Client: The target is large ribosomal subunit protein uL24 from Pseudomonas aeruginosa: MQKIRRDDEVIVIAGKDKGKRGKVLKVLADDRLVVGGVNLIKRHTKPNPMLGQQGGIVEKEAPLHVSNVAIFNTETSKADRVGFKVEDGKKIRVFKSTQKPVQA

The starting minibinder is: SEEELRKILFKMEDVIKKLPPEEAYKYVKRYMKELKKKDKKKYDEYVDYFYYILYKYYGDYFEIQ

Structure prediction before any mutation:
Amino acid sequence: MQKIRRDDEVIVIAGKDKGKRGKVLKVLADDRLVVGGVNLIKRHTKPNPMLGQQGGIVEKEAPLHVSNVAIFNTETSKADRVGFKVEDGKKIRVFKSTQKPVQA
Amino acid sequence: SEEELRKILFKMEDVIKKLPPEEAYKYVKRYMKELKKKDKKKYDEYVDYFYYILYKYYGDYFEIQ
């Protein structure tokens, strides 16, 4: 069962973007995530005259390792950890600090 | 340098878009491993771009969920 899932709010805890928050856009293999507005890189684009595109530099979210982020608890406004709790016979994710559900 | 990175990424992109997903993954990971041995500073600078390129083409194949 994945601790961090698509649509979770996370905060960067290490690296150049430390302190930034964003929404998880994709969960990828190799323990990597794409987080909105986080780990932006510049990419050169090729011209495409058929579409009226001249090319240029665009910024795109690069995948980052899960160890660089933590779940963000909006109630406490702090980084938190994901725990699990059984409710109605089903396992759900909870914030460890508050034991409340992670889902938005 | 910025020009060096651009040339590497264009070549890598051209190679991997012609490969099946698992072969593209192996190609990129091998390139990363070799670069890390030769020049760790450059590896640290470029690694996010390599994962971006790989998952630009094959992100859906490697997405969990």
């Amino acid at each position: 069962m994945q601790k961090i899932r698509r649509d979770d709010e996370v905060i960067v805890i290490a690296g150049k973007d430390k302190g930034k928050r964003g929404k998880v856009l994709k969960v990828l293999a190799d323990d990597r995530l794409v987080v909105g507005g986080v780990n932006l890189i510049k990419r050169h684009t090729k011209p495409n005259p058929m579409l009226g595109q001249q090319g240029g530099i665009v910024e795109k979210e690069a995948p980052l390792h899960v160890s660089n982020v933590a779940i963000f608890n909006t109630e406490t406004s702090k980084a938190d950890r994901v725990g699990f709790k059984v409710e109605d016979g089903k396992k759900i994710r909870v914030f460890k600090s508050t034991q409340k559900p992670v889902q938005a | 340098s910025e020009e060096e990175l651009r040339k590497i990424l264009f070549k890598m992109e051209d190679v991997i878009k012609k490969l099946p997903p698992e072969e593209a993954y192996k190609y990129v990971k091998r390139y990363m491993k070799e670069l890390k041995k030769k020049d760790k500073k450059k590896y640290d600078e470029y690694v996010d771009y390599f994962y971006y390129i790989l998952y630009k083409y094959y992100g859906d194949y490697f997405e969990i969920q």

Consultant: Every structure and binding effect here is computed, so treat each as a plausible estimate rather than a measurement.

Client: The first trial makes binder mutations D14E and K56Y. D14 grazes target K46, and K56 sits near target R43. Does the variant gain or lose affinity?

Consultant: It loses predicted affinity. E14 brushes target P49, and Y56 has no steady partner. Removing the like-charge pairing with R43 is apparently not enough here, so the start remains the incumbent.

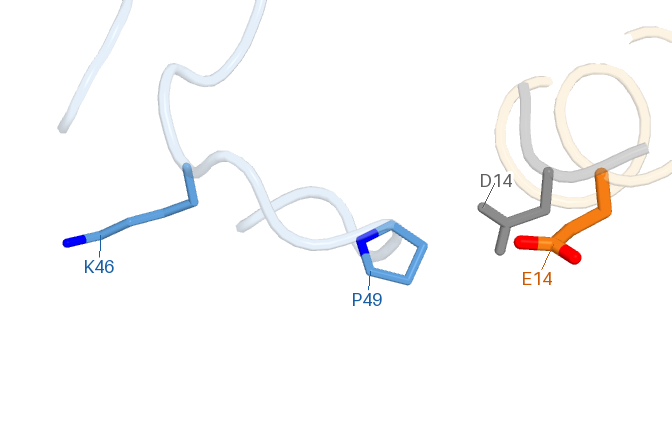
D14E beside target K46 and P49, with the old side chain gray, the new one orange and target residues blue. Dashes in these pictures mark polar contacts in a single prediction; a bond that most other predictions lack is treated as absent in the text.

Client: Binder R6 rests on target H44, Y49 on target I41, and K56 faces target R43. With R6F, Y49H and K56E, does the binder hold on differently?

Consultant: Yes, it is predicted to hold better and becomes the incumbent. F6 and H49 keep those partners, while E56 forms a salt bridge with R43. Turning repulsion into attraction plausibly helps, though no mutation is isolated.

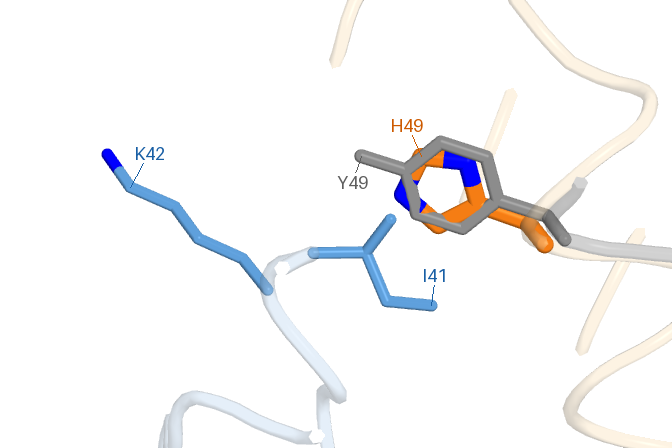
Y49H beside target I41 and K42.

Client: In binder helix 3, D44 has no steady contact, while F62 meets target A29 through packing and a backbone hydrogen bond. Is D44E with F62L an upgrade?

Consultant: No, it's a large predicted downgrade. E44 stays free, and L62 keeps the bond while leaning on target L28. Binder E2 trades target H44 for K42. These contacts don't explain the drop.

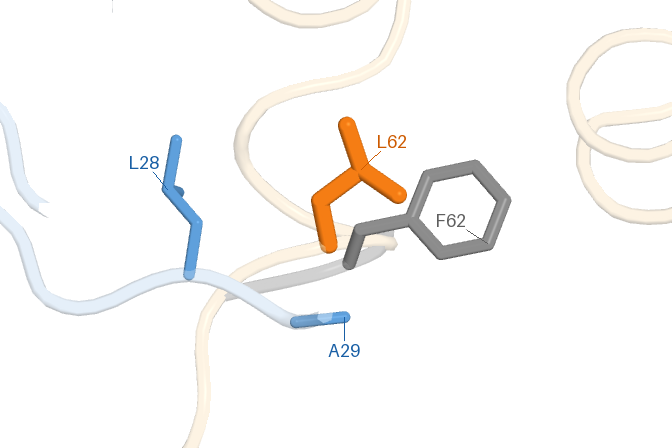
F62L beside target L28 and A29.

Client: Binder Y52 lies against target I41, R43 and K60 through P63, while binder Y58 lacks a partner. Is Y52L with Y58H a gain, a loss or neutral?

Consultant: Neutral, as modelled, so the incumbent stays. L52 covers the same patch except E61, and H58 remains unengaged. The patch seems not to require an aromatic ring.

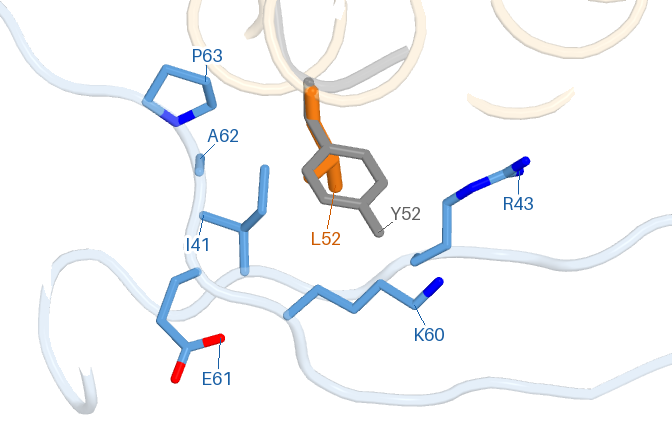
Y52L among target I41, R43 and K60 through P63.

Client: Now combine D44E, Y52L and F62L, changing the binder's free aspartate, the tyrosine on that patch and the phenylalanine at target A29. Does that help or hurt?

Consultant: It helps predicted binding, and all three carry forward. L52 touches target I41, R43, K60 and A62, L62 meets target L28 and A29, and E44 stays free. Adding Y52L turns the third trial's large loss into a gain. Perhaps the smaller residue lets helix 3 settle in a way that suits L62.

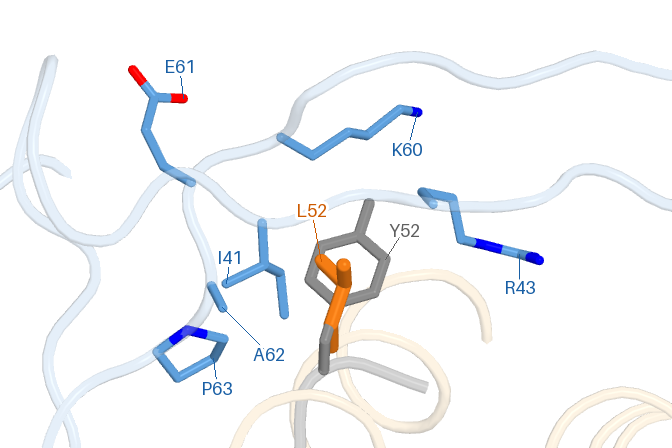
Y52L against target I41, R43 and K60 through P63.

Client: Binder F6 touches target H44, and binder R30 is unengaged. In the tail, I64 contacts target V27 and L28, bonding to V27's backbone. Are F6Y, R30N and I64S tolerated?

Consultant: No, predicted affinity falls. Y6 adds a hydrogen bond to H44, but neither N30 nor S64 holds the target. Losing the tail's hydrophobic anchor may outweigh that bond.

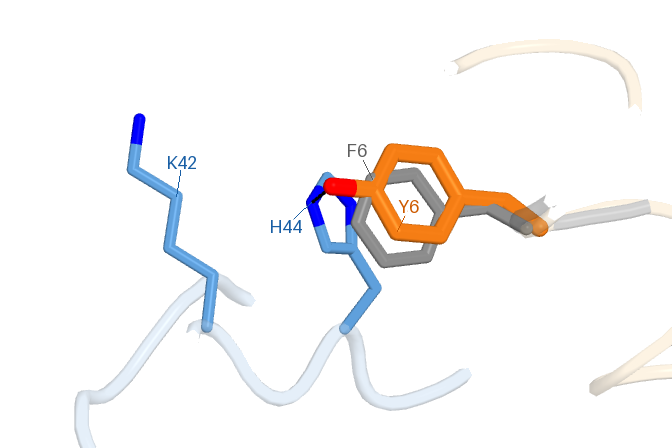
F6Y beside target K42 and H44.

Client: Binder S1 has no steady partner, and Y57 skims target R43. Do S1G and Y57W gain or lose affinity?

Consultant: They gain slightly in the prediction and join the incumbent. G1 stays free and W57 still only skims R43, so the contacts offer no clear reason.

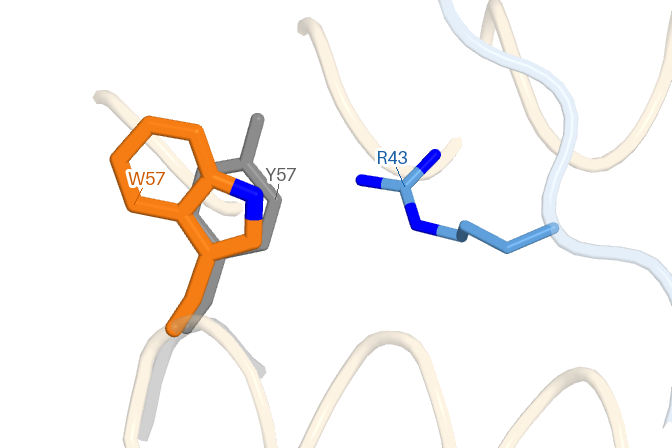
Y57W beside target R43.

Client: Binder F6 rests on target H44, and I64 lies along target V27, L28 and A29. Do F6Y and I64S alone change the hold?

Consultant: Yes, the modelled hold weakens. Y6 again bonds to H44 while S64 lets go, backbone bond included. The loss doesn't require R30N, and serine probably cannot replace isoleucine on this nonpolar stretch.

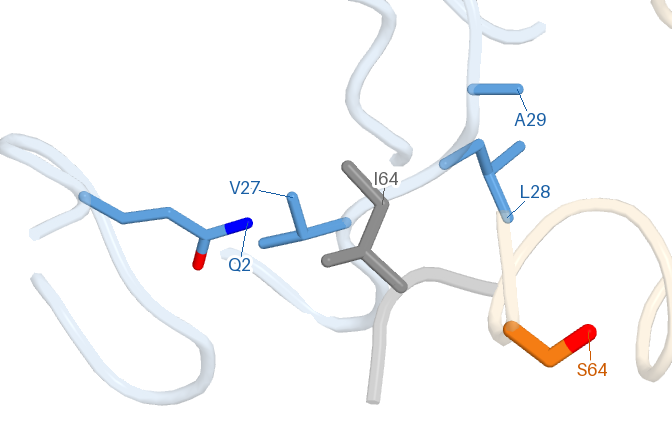
I64S near target Q2, V27, L28 and A29.

Client: Binder E2 pairs with target K42, G59 grazes target L28, and L62 holds target L28 and A29. Are E2N, G59T and L62Y an upgrade?

Consultant: No, a steep computed downgrade. None of the new residues keeps a steady contact, and binder I64 loses its backbone bond to target V27. Extra bulk at 59 and 62 may lift the tail, while uncharged asparagine cannot form a salt bridge.

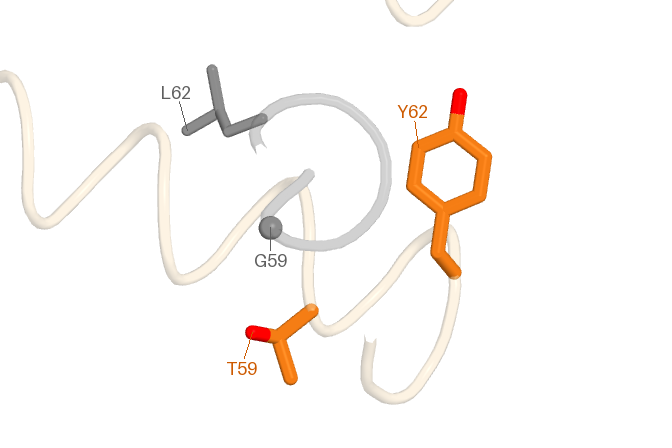
L62Y and G59T, with the old binder laid onto the new pose and no target residue close enough to draw.

Client: Binder F10 touches target H44 and K46, binder K38 is free, and I64 grips target V27 through A29. How would you label F10D, K38R and I64S?

Consultant: A predicted loss. D10 forms a salt bridge with K46 but leaves H44, and R38 and S64 have no steady partners. The new charge pair seemingly cannot repay the lost packing.

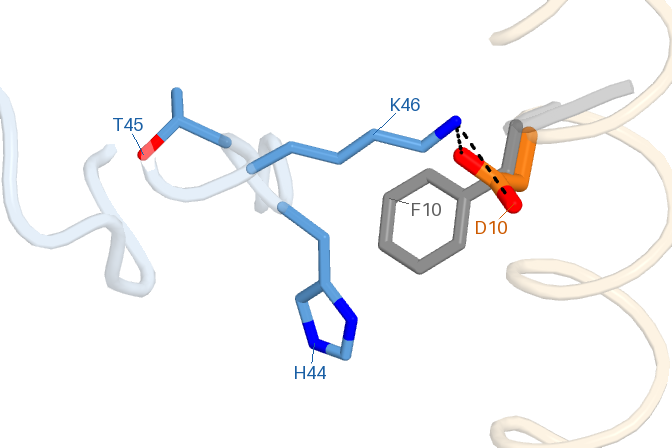
F10D beside target H44, T45 and K46.

Client: With binder F10 and I64 placed as before, and W57 skimming target R43, do F10Y, W57Y and I64S help or hurt?

Consultant: They hurt predicted binding badly. Y10 and Y57 keep their predecessors' contacts, but S64 detaches and binder L62 comes off target L28. Every trial containing I64S has lost, which implicates the tail, though that mutation never appears alone.

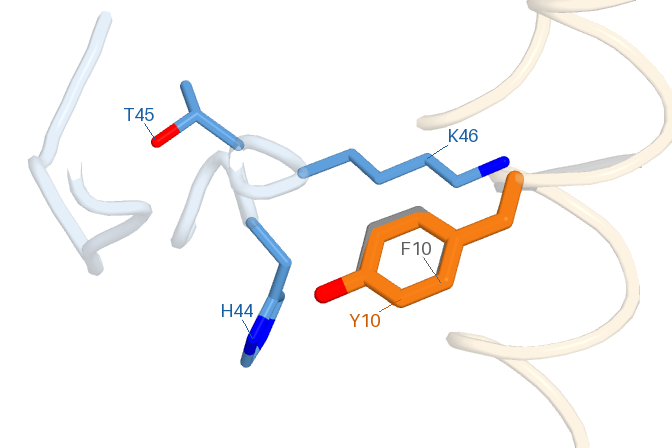
F10Y beside target H44, T45 and K46.

Client: Binder I53 leans on target R43, E63 pairs with target K26, and I64 bonds to target V27. Are I53D, E63Y and I64K tolerated?

Consultant: No, expected affinity drops sharply. D53 forms a salt bridge with R43, Y63 contacts target L28 through D30, and K64's backbone bonds to L28 instead. Binder E13 and K29 lose their bridges to target R43 and D30, respectively. The tail seems to slip along the strand, at a cost the new contacts don't cover.

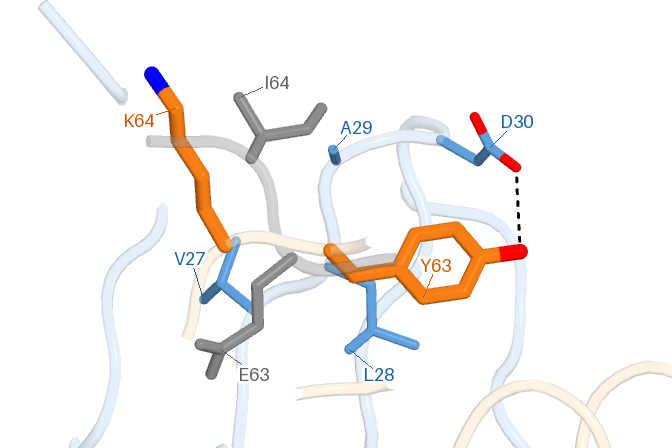
E63Y and I64K beside target V27 through D30, with the old binder laid onto the new pose.

Client: Binder Y51 contacts target D30, R32 and P63, L52 covers the target's I41 patch, and L62 holds target L28 and A29. Do Y51K, L52F and L62V gain or lose affinity?

Consultant: They lose heavily in the prediction, and the binder shifts position. F52 keeps the patch, but K51 and V62 disengage. Lysine may be repelled by R32, and valine may be too short to reach L28.

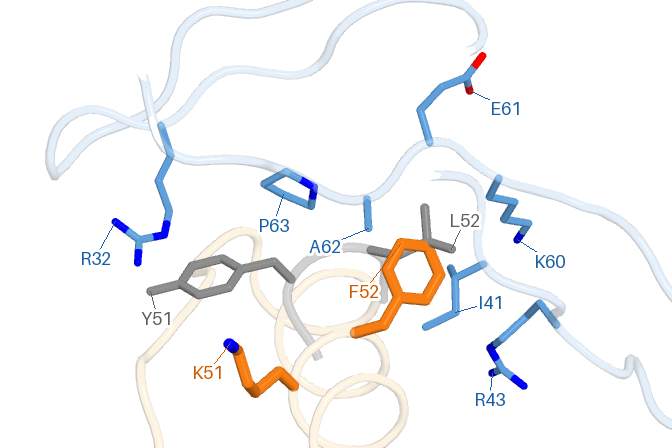
L52F and Y51K among target R32, I41, R43 and K60 through P63.

Client: Binder F6 and F10 share target H44, F10 also meets target K46, and Y55 touches target K26, L28, V34 and P63. Do F6R, F10Y and Y55M change the hold?

Consultant: Not really; the predicted hold is similar and the incumbent stays. R6 and Y10 keep those partners, and M55 loses only K26. Methionine apparently supplies enough nonpolar surface, and position 6 seems not to need a ring.

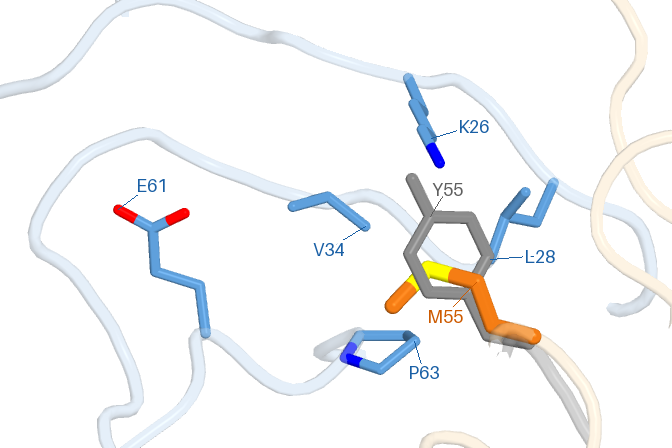
Y55M among target K26, L28, V34, E61 and P63.

Client: Binder F10 meets target H44 and K46, H49 rests on target I41, and Y51 hydrogen-bonds to target D30. Are F10E, H49D and Y51W an upgrade?

Consultant: No, a predicted downgrade. E10 leaves H44 and pairs with K46, which loses its bridge to binder D14. D49 still touches I41, and W51 keeps its packing without the hydrogen bond. Those losses, or a charge beside nonpolar I41, could be responsible.

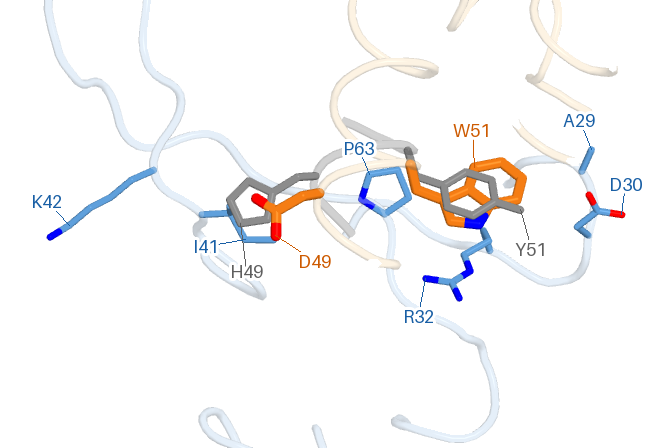
Y51W and H49D near target A29, D30, R32, I41, K42 and P63.

Client: Which design is best overall?

Consultant: The seventh trial's, predicted to bind far better than the start. It carries S1G, R6F, D44E, Y49H, Y52L, K56E, Y57W and F62L: GEEELFKILFKMEDVIKKLPPEEAYKYVKRYMKELKKKDKKKYEEYVDHFYLILYEWYGDYLEIQ

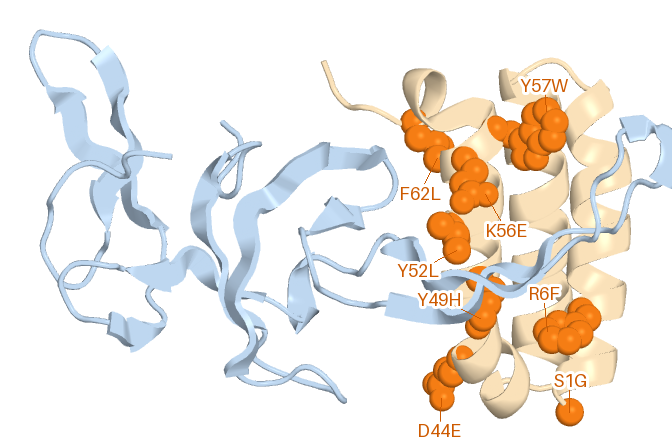
The final complex, with the target pale blue, the binder pale orange and side chains that differ from the start as orange spheres.

Client: What does this target want from a binder?

Consultant: The predictions favor a largely nonpolar face on binder helix 3: leucine at 52 against target I41 and A62, tyrosine or methionine at 55 against target L28 and V34, and tyrosine at 51 bonding to target D30. Beyond it, they favor binder L62 and I64 packing along target V27 through A29, backbone paired to backbone.

Around that core, they favor an aromatic residue at binder position 10 and complementary charges: binder E13 and E56 for target R43, binder E2, D14 and E63 for target K42, K46 and K26, respectively, and binder K29 for target D30.

They disfavor designs with serine or lysine at 64, tyrosine or valine at 62, lysine or tryptophan at 51, or an acid at 10. These lessons come from grouped mutations, whose effects can depend on one another, but trading packing for a new polar contact repeatedly lowers predicted binding.